Q: The target is a leucine-rich repeat domain-containing protein from Paenibacillus alvei: MKNLEVLNISTNEIRKIAANIKNLKELKMMDLGHNQIEAVPSEIRSLIKLKYLNLSDNKLRELLKKIGN

The starting antibody Fv, numbered sequentially along each chain, is: VH: EVQLQQFGAELVKPGASVKISCKASGYTFTDYSMDWVKQSHGKSLEWIGDINPRSGFIVYNQKFKGKATLTVDKSSSTAYMELRSLTSEDTAIYYCARDELDGNSHWGQGTSVTVSS VL: DIVMTQSPSSLSVSAGEKVTMSCKSSQSLFDSDDGKNKLAWYQQKPGQPPKLLISGASTRASGVPDRFTGSGSGTDFTLTISSVQAEDLAVYYCQNNKLINLTFGAGTKLELK

Backbone model:
Amino acid sequence: MKNLEVLNISTNEIRKIAANIKNLKELKMMDLGHNQIEAVPSEIRSLIKLKYLNLSDNKLRELLKKIGN
Amino acid sequence: EVQLQQFGAELVKPGASVKISCKASGYTFTDYSMDWVKQSHGKSLEWIGDINPRSGFIVYNQKFKGKATLTVDKSSSTAYMELRSLTSEDTAIYYCARDELDGNSHWGQGTSVTVSS
Amino acid sequence: DIVMTQSPSSLSVSAGEKVTMSCKSSQSLFDSDDGKNKLAWYQQKPGQPPKLLISGASTRASGVPDRFTGSGSGTDFTLTISSVQAEDLAVYYCQNNKLINLTFGAGTKLELK
């Protein structure tokens, strides 16, 4: 079961957010700050309960916004 | 039946703002995100951003950050997009479309925004 | 951003003819996580919003006639109309549906002679 509500793996060496993130249907908060992420999968939009996403200090192109509330 | 209702036209002056509505019906509004798409005359489609109507979380195309503000009103099942500081480059048709991940099967009819002095 | 390049920009054909149009992406749209090519095709008739024709590069959306076929993988995709009908007059767009930002090609305009 995909019951995770909080995912905090900031300050790691993660390079990719997998498309199967869509399976975390209960996810409310995701902190991926200080990693090596270069792109965001379109499936981020399926996380209907998501309230907070931190992608600061990654390798994202300037076309993506990093947001708090 | 899923429907996304948009009003057809807005004529606005440069420097003003406009707020476009998209009223959803025929499904549970908070179960699907809403995409917004711009189409300038003679040009392709540009994705503006996506709003999660349950939480209010937004993903913007960086090009439209500061230009577009996406909001929802859950009680009326209505999504909104406000465009600020309008210029002639904002003249376009603006669509809302329900996000279904593999593509958008349900689109509004579009709101034509014309910015003229 | 993933750049989507469509060719040709326009086609003029007679009813009943076979039509093929190309869409190329600057990065692979294949996603090994679910084995899908994250490519969609839309039809836009004059005065109408886009209509989803094909998702996952090759899956017809509900109600789309069998004459529309999507094919290809990776960076090279094709939309084929096996026997063009008058109602197929439209602009056809491909879309990257793999990565944010979602991006569209410039379109292929289909006209009848």
């Amino acid at each position: 079961m995909k019951n995770l509500e909080v995912l905090n793996i900031s300050t790691n060496e993660i390079r990719k957010i997998a498309a199967n993130i869509k399976n975390l249907k209960e996810l409310k908060m995701m902190d991926l700050g200080h990693n090596q992420i270069e792109a965001v999968p379109s499936e981020i939009r399926s996380l209907i309960k998501l309230k907070y996403l931190n992608l600061s200090d990654n390798k994202l192109r300037e076309l993506l916004k990093k947001i708090g509330n | 039946e899923v429907q996304l209702q948009q009003f057809g036209a807005e004529l606005v002056k440069p420097g003003a703002s406009v707020k476009i509505s998209c009223k959803a019906s025929g499904y549970t509004f908070t179960d699907y995100s809403m995409d917004w798409v711009k189409q300038s005359h003679g040009k392709s489609l540009e994705w503006i951003g996506d709003i999660n109507p349950r939480s209010g979380f937004i993903v913007y195309n960086q090009k439209f950050k500061g230009k577009a503000t996406l909001t929802v009103d859950k009680s009326s099942s209505t999504a909104y997009m406000e465009l600020r500081s309008l210029t002639s480059e904002d003249t376009a048709i603006y669509y809302c479309a329900r996000d279904e991940l593999d593509g958008n099967s349900h689109w509004g009819q579009g709101t034509s925004v014309t910015v003229s002095s | 951003d993933i750049v989507m390049t469509q060719s040709p920009s326009s086609l003029s054909v007679s009813a009943g003819e076979k039509v093929t149009m190309s869409c190329k992406s600057s990065q692979s749209l294949f996603d090994s996580d679910d084995g899908k090519n994250k490519l969609a095709w839309y039809q836009q008739k004059p005065g109408q919003p886009p209509k989803l024709l094909i998702s996952g590069a090759s899956t017809r959306a509900s109600g789309v006639p069998d004459r529309f076929t999507g094919s290809g993988s990776g960076t090279d995709f094709t939309l084929t109309i096996s026997s063009v009908q008058a109602e197929d007059l439209a602009v056809y767009y491909c879309q990257n549906n793999k990565l944010i930002n979602l991006t569209f090609g410039a379109g292929t305009k289909l006209e009848l002679k």

A: All structures and binding effects here are computed rather than measured, and may be mistaken.

Q: VL Asp31 sits near the like-charged target Glu43, VL Asn97 hydrogen-bonds to target Ser42 and Arg45, and VL Leu102 packs against that arginine. How does VL Asp31Glu/Asn97Thr/Leu102Phe look for binding?

A: Poor; predicted binding deteriorates. No reliable pose emerges, so the contacts cannot explain why. The starting design remains the parent.

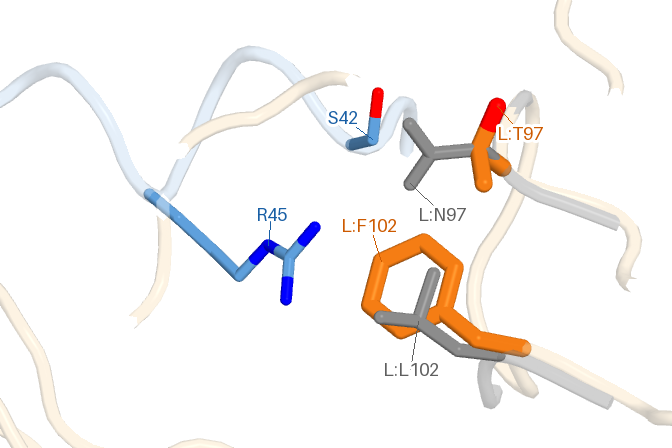
VL Leu102Phe and Asn97Thr beside target Ser42 and Arg45, with old side chains gray, new ones orange and target residues blue. In every panel, a dashed line is a polar contact in that particular model; a bond that most other predictions lack is treated as absent in the text.

Q: VH Asn52 hydrogen-bonds to the backbone of target Leu47, Ile48 and Leu50. Evaluate VH Asn52Gly with VL Leu102Gly, at the Arg45 contact: better binder, worse binder, or equivalent?

A: A far worse binder in the prediction, with no dependable pose. Stripping two side chains probably costs packing and loosens the loops.

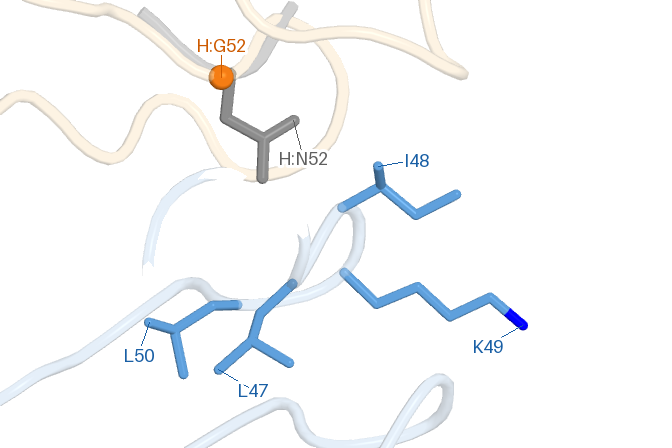
VH Asn52Gly, overlaid on the parent's pose, near target Leu47, Ile48, Lys49 and Leu50.

Q: VH Asp35, in CDR-H1, forms a salt bridge with target Arg45. Is VH Asp35Leu better, worse, or the same as the parent?

A: Better, as modelled, and it becomes the parent. Leucine only grazes Arg45, but VH Asp50 takes over the salt bridge, while VL Ile100 gains a backbone hydrogen bond to Arg45 and packing against target Ile44. The arginine may settle better with fewer acids crowded around it.

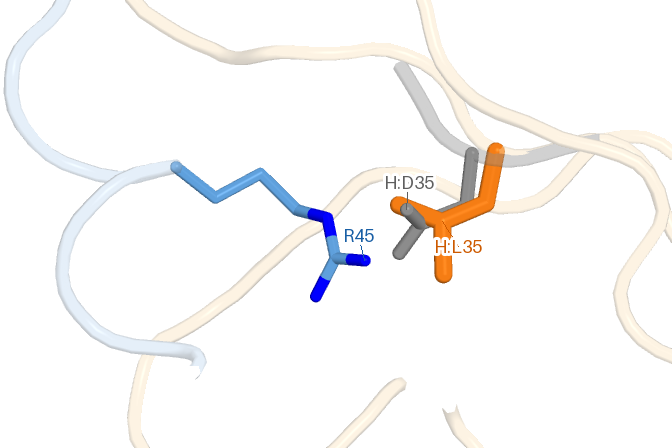
VH Asp35Leu beside target Arg45.

Q: VH Phe57 rests on target Leu53, and VH Leu101 on target Glu43 and Ser46. VL Asp33 pairs with target Lys16 and hydrogen-bonds to the Ala19 backbone. Is VH Phe57Leu/Leu101Phe with VL Asp33Gln a poorer binder than the parent?

A: Yes, it is predicted to be poorer. VH Leu57 touches target Leu50 and Leu53, VH Phe101 keeps only Ser46, and VL Gln33 loses both polar bonds. The missing salt bridge is a plausible cause, though not an isolated one.

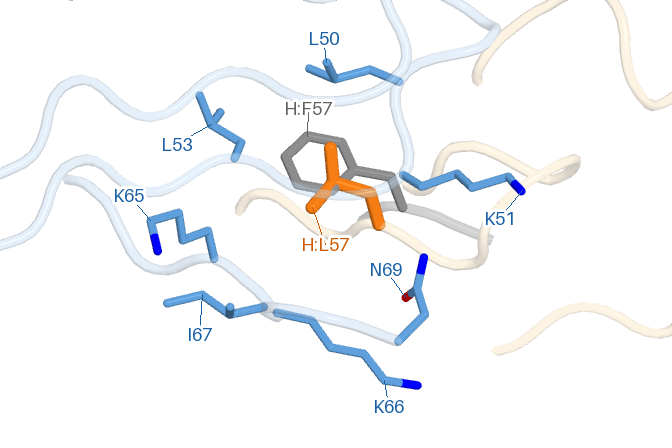
VH Phe57Leu with target residues including Leu50, Lys51 and Leu53.

Q: VL Ile100, in CDR-L3, packs against target Val40 and Ile44, and its backbone bonds to Val40 and Arg45. How does VL Ile100Tyr look?

A: Poor; computed binding weakens, so the parent stays. Tyrosine keeps Val40 and reaches target Ser42 and Leu64, but loses Ile44 and the bond to Arg45. The VH Asp50 salt bridge also disappears, suggesting that in this parent the ring disturbs the arginine's surroundings.

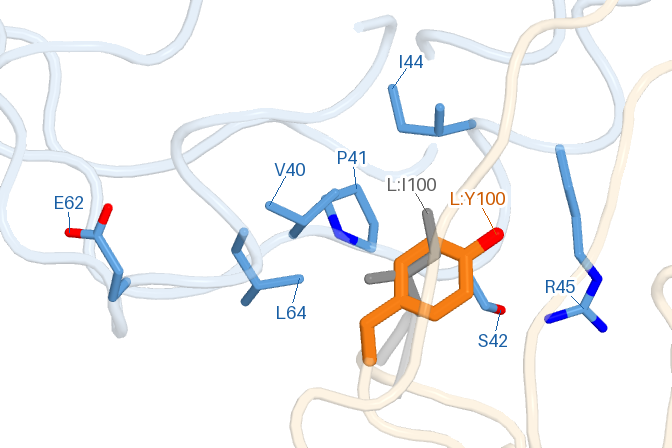
VL Ile100Tyr among target Val40, Ser42, Ile44, Arg45 and Leu64.

Q: VH Ser33 hydrogen-bonds to the target Arg45 backbone, and VH Arg54 lies against target Ile48 and Lys49. Evaluate VH Ser33Thr/Arg54Gln: better, worse, or equivalent?

A: A better binder by prediction, and the new parent. Threonine keeps the hydrogen bond and adds packing on Arg45, while glutamine retains only Ile48. The extra methyl group may help, as may removing a positive charge beside Lys49; their effects cannot be separated.

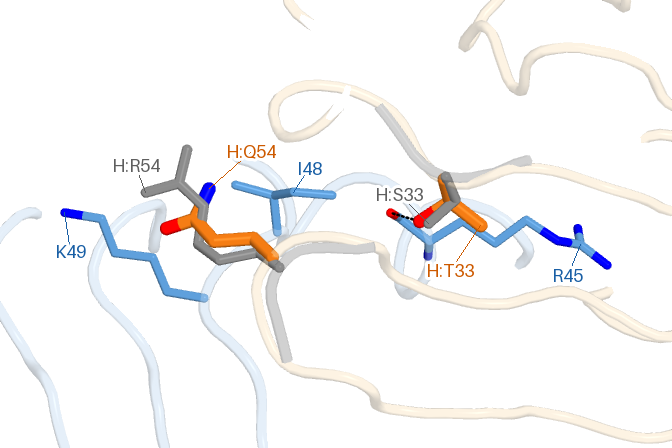
VH Ser33Thr/Arg54Gln with target Arg45, Ile48 and Lys49.

Q: VH Asn52, in CDR-H2, now bonds to the backbone of target Leu47 and Ile48 and packs against the latter. Is VH Asn52Ile better, worse, or the same?

A: About the same in the model, so it is not kept. Isoleucine gives up the hydrogen bonds but still meets Ile48. Nonpolar contact apparently serves about as well here.

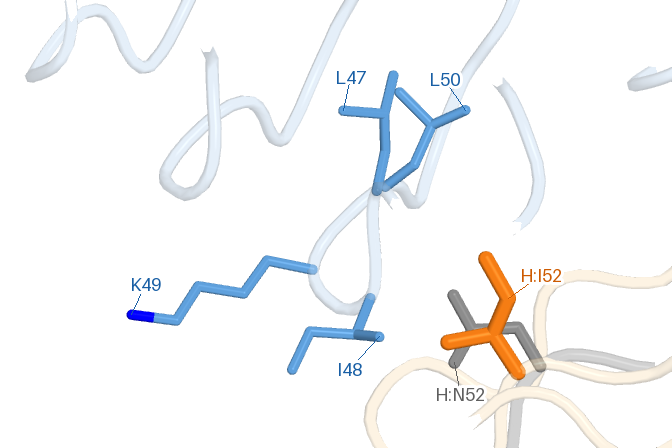
VH Asn52Ile beside target Leu47, Ile48, Lys49 and Leu50.

Q: VL Asp33 engages target Lys16, Ala18 and Ala19, while VL Leu102 touches target Arg45. Is VL Asp33Tyr/Leu102Phe a poorer binder than the parent?

A: Yes, predicted binding is far poorer. Phenylalanine still touches Arg45, but tyrosine keeps only Ala18, forfeiting the salt bridge and hydrogen bond. That loss may matter, although both positions have also changed in earlier unfavorable candidates, never alone.

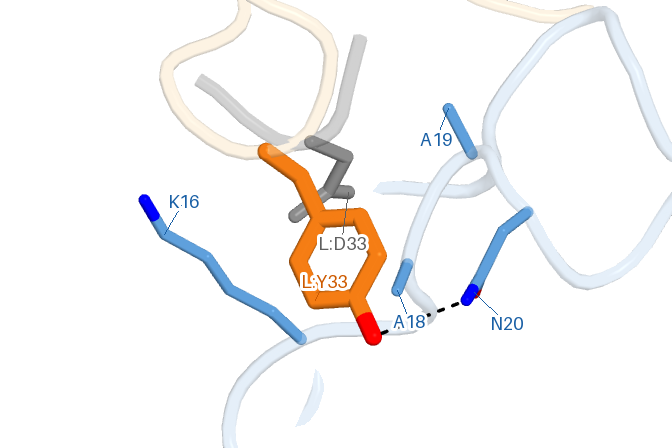
VL Asp33Tyr near target Lys16, Ala18, Ala19 and Asn20.

Q: VH Ser55 bonds to the target Leu50 backbone and touches target Lys51. VL Ile100 sits against target Val40 and Ile44. How does VH Ser55Asn with VL Ile100Asp look?

A: Very poor; expected binding drops sharply, and the pose is uncertain. Burying a carboxylate against nonpolar side chains would be costly, but the asparagine could also contribute.

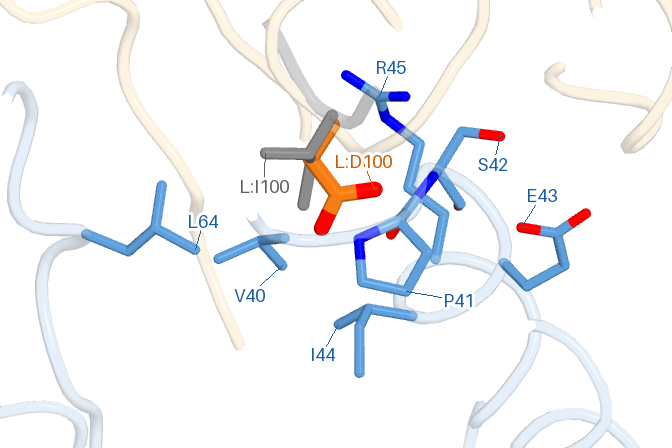
VL Ile100Asp, overlaid on the parent's pose, near target Val40, Ile44 and Arg45.

Q: VH Asp50 holds the salt bridge to target Arg45. Evaluate VH Asp50Tyr: better, worse, or equivalent?

A: A worse binder, as computed. Tyrosine touches Arg45 but cannot pair with its charge. VH Asp99 picks up a salt bridge instead, while VH Thr33 loses its packing and VL Ile100 its bond to the arginine. The alternative arrangement seems less favorable.

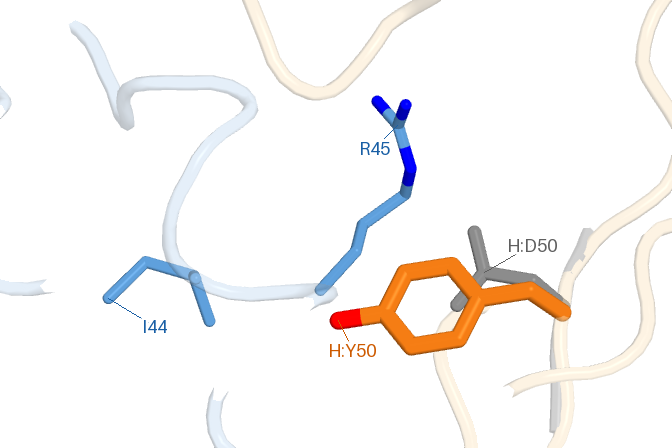
VH Asp50Tyr beside target Ile44 and Arg45.

Q: VH Asp31 brushes target Ile48, VH Asp50 pairs with target Arg45, and VL Lys98 makes a backbone bond with target Ser42. Is VH Asp31Leu/Asp50Glu with VL Lys98Met better, worse, or the same?

A: Far worse by prediction, with no trustworthy pose. Glutamate's extra length might misplace the salt bridge, but no single replacement can be blamed.

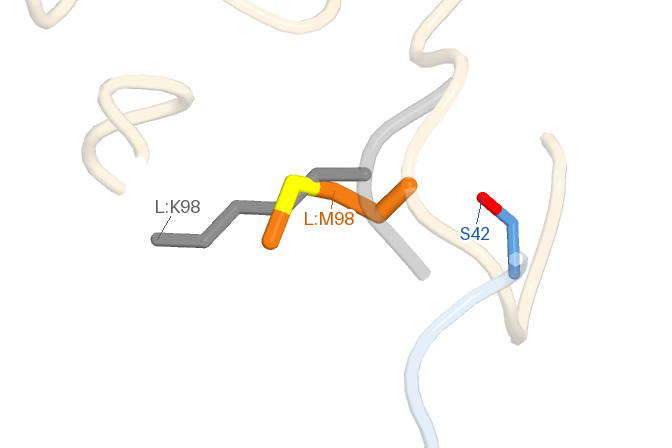
VL Lys98Met, overlaid on the parent's pose, beside target Ser42.

Q: VL Ser32, in CDR-L1, hardly reaches target Lys16. Is VL Ser32Val a poorer binder than the parent?

A: No, it is modelled as roughly equivalent, and the parent stands. Valine makes equally little contact, so this position is probably too peripheral to matter much.

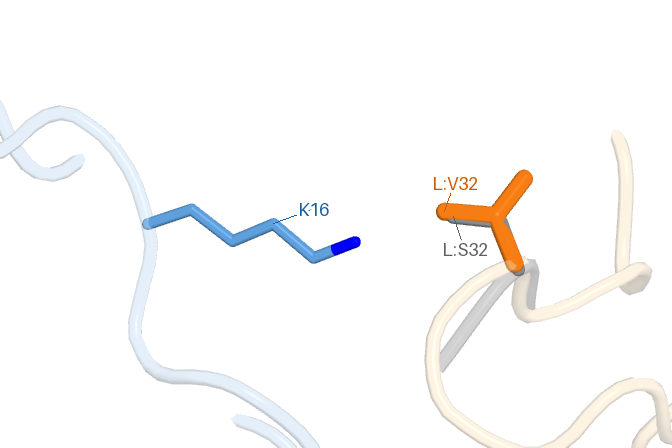
VL Ser32Val near target Lys16.

Q: VH Asn52 contacts target Leu47 and Ile48, VL Ile100 contacts target Val40, Ile44 and Arg45, and VL Asn101 has no steady partner. How does VH Asn52Ile with VL Ile100Tyr/Asn101Tyr look?

A: Promising; predicted binding improves, making this the parent. VH Ile52 packs against Ile48. VL Tyr100 covers target Val40, Ser42, Ile44 and Arg45 with both backbone bonds intact, and VL Tyr101 reaches target Leu63 and Leu64.

Alone, Asn52Ile is neutral, and Ile100Tyr is unfavorable in an earlier parent. Tyr101 may therefore add useful nonpolar contact and help seat its neighbor, but it is never tested separately.

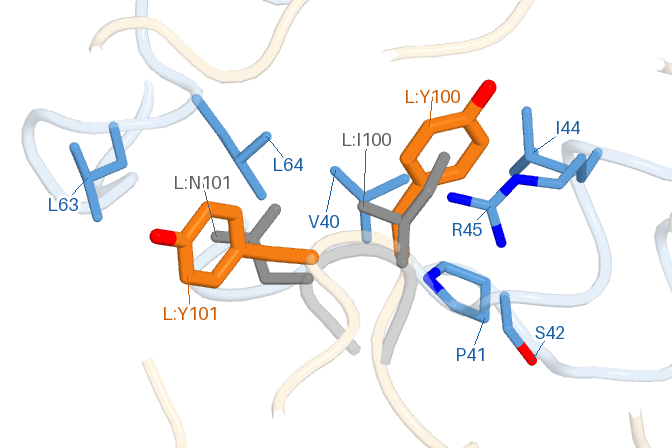
VL Ile100Tyr/Asn101Tyr against target Val40, Ser42, Ile44, Arg45, Leu63 and Leu64.

Q: VH Asp99, in CDR-H3, touches target Arg45 without a salt bridge. Evaluate VH Asp99Asn: better, worse, or equivalent?

A: About equivalent in the prediction, and not adopted. Asparagine preserves the contact, so this charge seems dispensable while VH Asp50 pairs with the arginine.

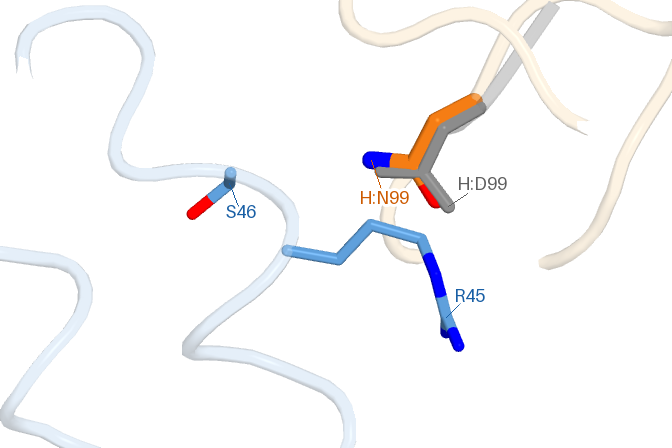
VH Asp99Asn beside target Arg45 and Ser46.

Q: VH Ile52 meets target Ile48, VH Leu101 meets target Lys22, Glu43 and Ser46, and VL Tyr100 spans target Val40 to Arg45. Is VH Ile52Thr/Leu101Ile with VL Tyr100Ala better, worse, or the same?

A: Worse, as modelled. Threonine keeps Ile48, but VH Ile101 only skims Lys22 and Ser46. Alanine retains the backbone bonds yet packs only against Val40. Reduced packing is the likely cost.

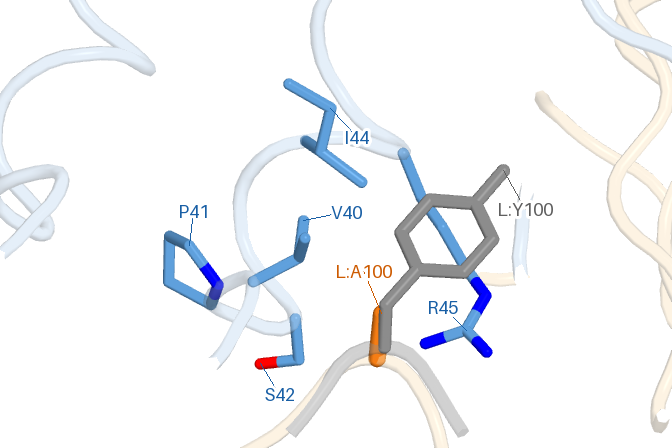
VL Tyr100Ala with target Val40, Pro41, Ser42, Ile44 and Arg45.

Q: Is VH Leu101Ile alone, at that contact with target Lys22, Glu43 and Ser46, a poorer binder than the parent?

A: No, predicted binding is about equal, and the parent is retained. Isoleucine keeps only Ser46, so the other contacts appear minor. This points toward VH Ile52Thr or VL Tyr100Ala in the preceding decline.

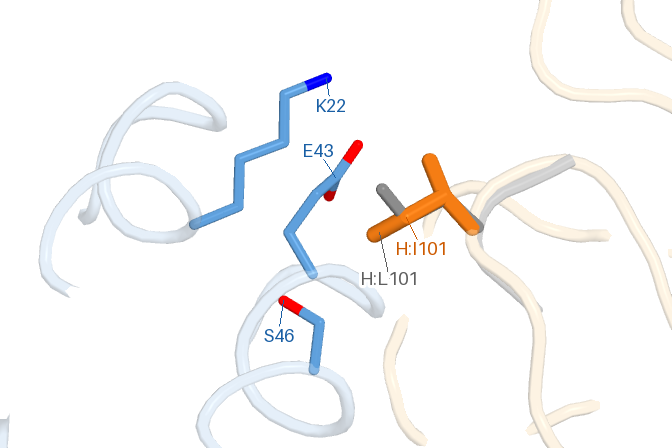
VH Leu101Ile near target Lys22, Glu43 and Ser46.

Q: Which design is best overall?

A: The one carrying VH Ser33Thr/Asp35Leu/Asn52Ile/Arg54Gln and VL Ile100Tyr/Asn101Tyr. It is predicted to bind far better than the start, with moderate confidence in its interface.

Its sequence is: VH: EVQLQQFGAELVKPGASVKISCKASGYTFTDYTMLWVKQSHGKSLEWIGDIIPQSGFIVYNQKFKGKATLTVDKSSSTAYMELRSLTSEDTAIYYCARDELDGNSHWGQGTSVTVSS VL: DIVMTQSPSSLSVSAGEKVTMSCKSSQSLFDSDDGKNKLAWYQQKPGQPPKLLISGASTRASGVPDRFTGSGSGTDFTLTISSVQAEDLAVYYCQNNKLYYLTFGAGTKLELK

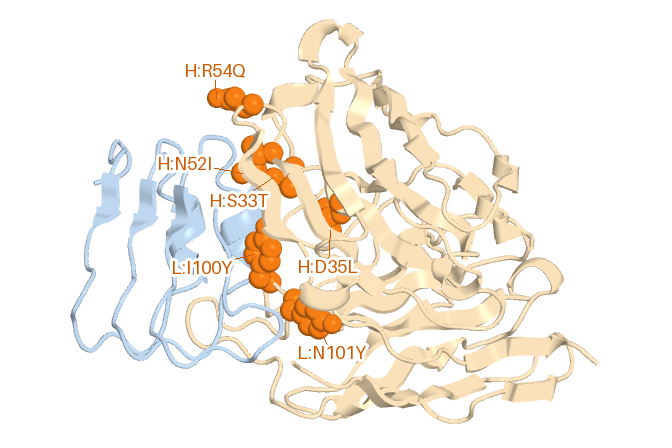
The final complex, with the target pale blue, the binder pale orange and side chains differing from the start as orange spheres.

Q: What does this target want from a binder?

A: The predictions favor a pocket for target Arg45, with aspartate at VH 50 supplying the salt bridge and VH Thr33, VH Leu35 and VL Leu102 packing around it. A second acid at VH 35 is disfavored, and the charge at VH 99 appears optional.

In CDR-L3, they favor backbone bonds to target Val40, Ser42 and Arg45, plus tyrosines at VL 100 and 101 together, covering target Val40, Ile44, Leu63 and Leu64. In CDR-H2, either isoleucine or asparagine at VH 52 suits target Ile48, while the best design keeps VH Ser55 bonded to target Leu50 and VH Phe57 against target Leu53. It also keeps salt bridges from VL Asp33 to target Lys16 and from VL Lys38 to target Glu43.

The predictions argue against tyrosine at VH 50, or at VL 100 alone. Less certainly, because the evidence comes from combined replacements, they discourage losing VL Asp33, placing alanine or aspartate at VL 100, and cutting contact residues back to glycine.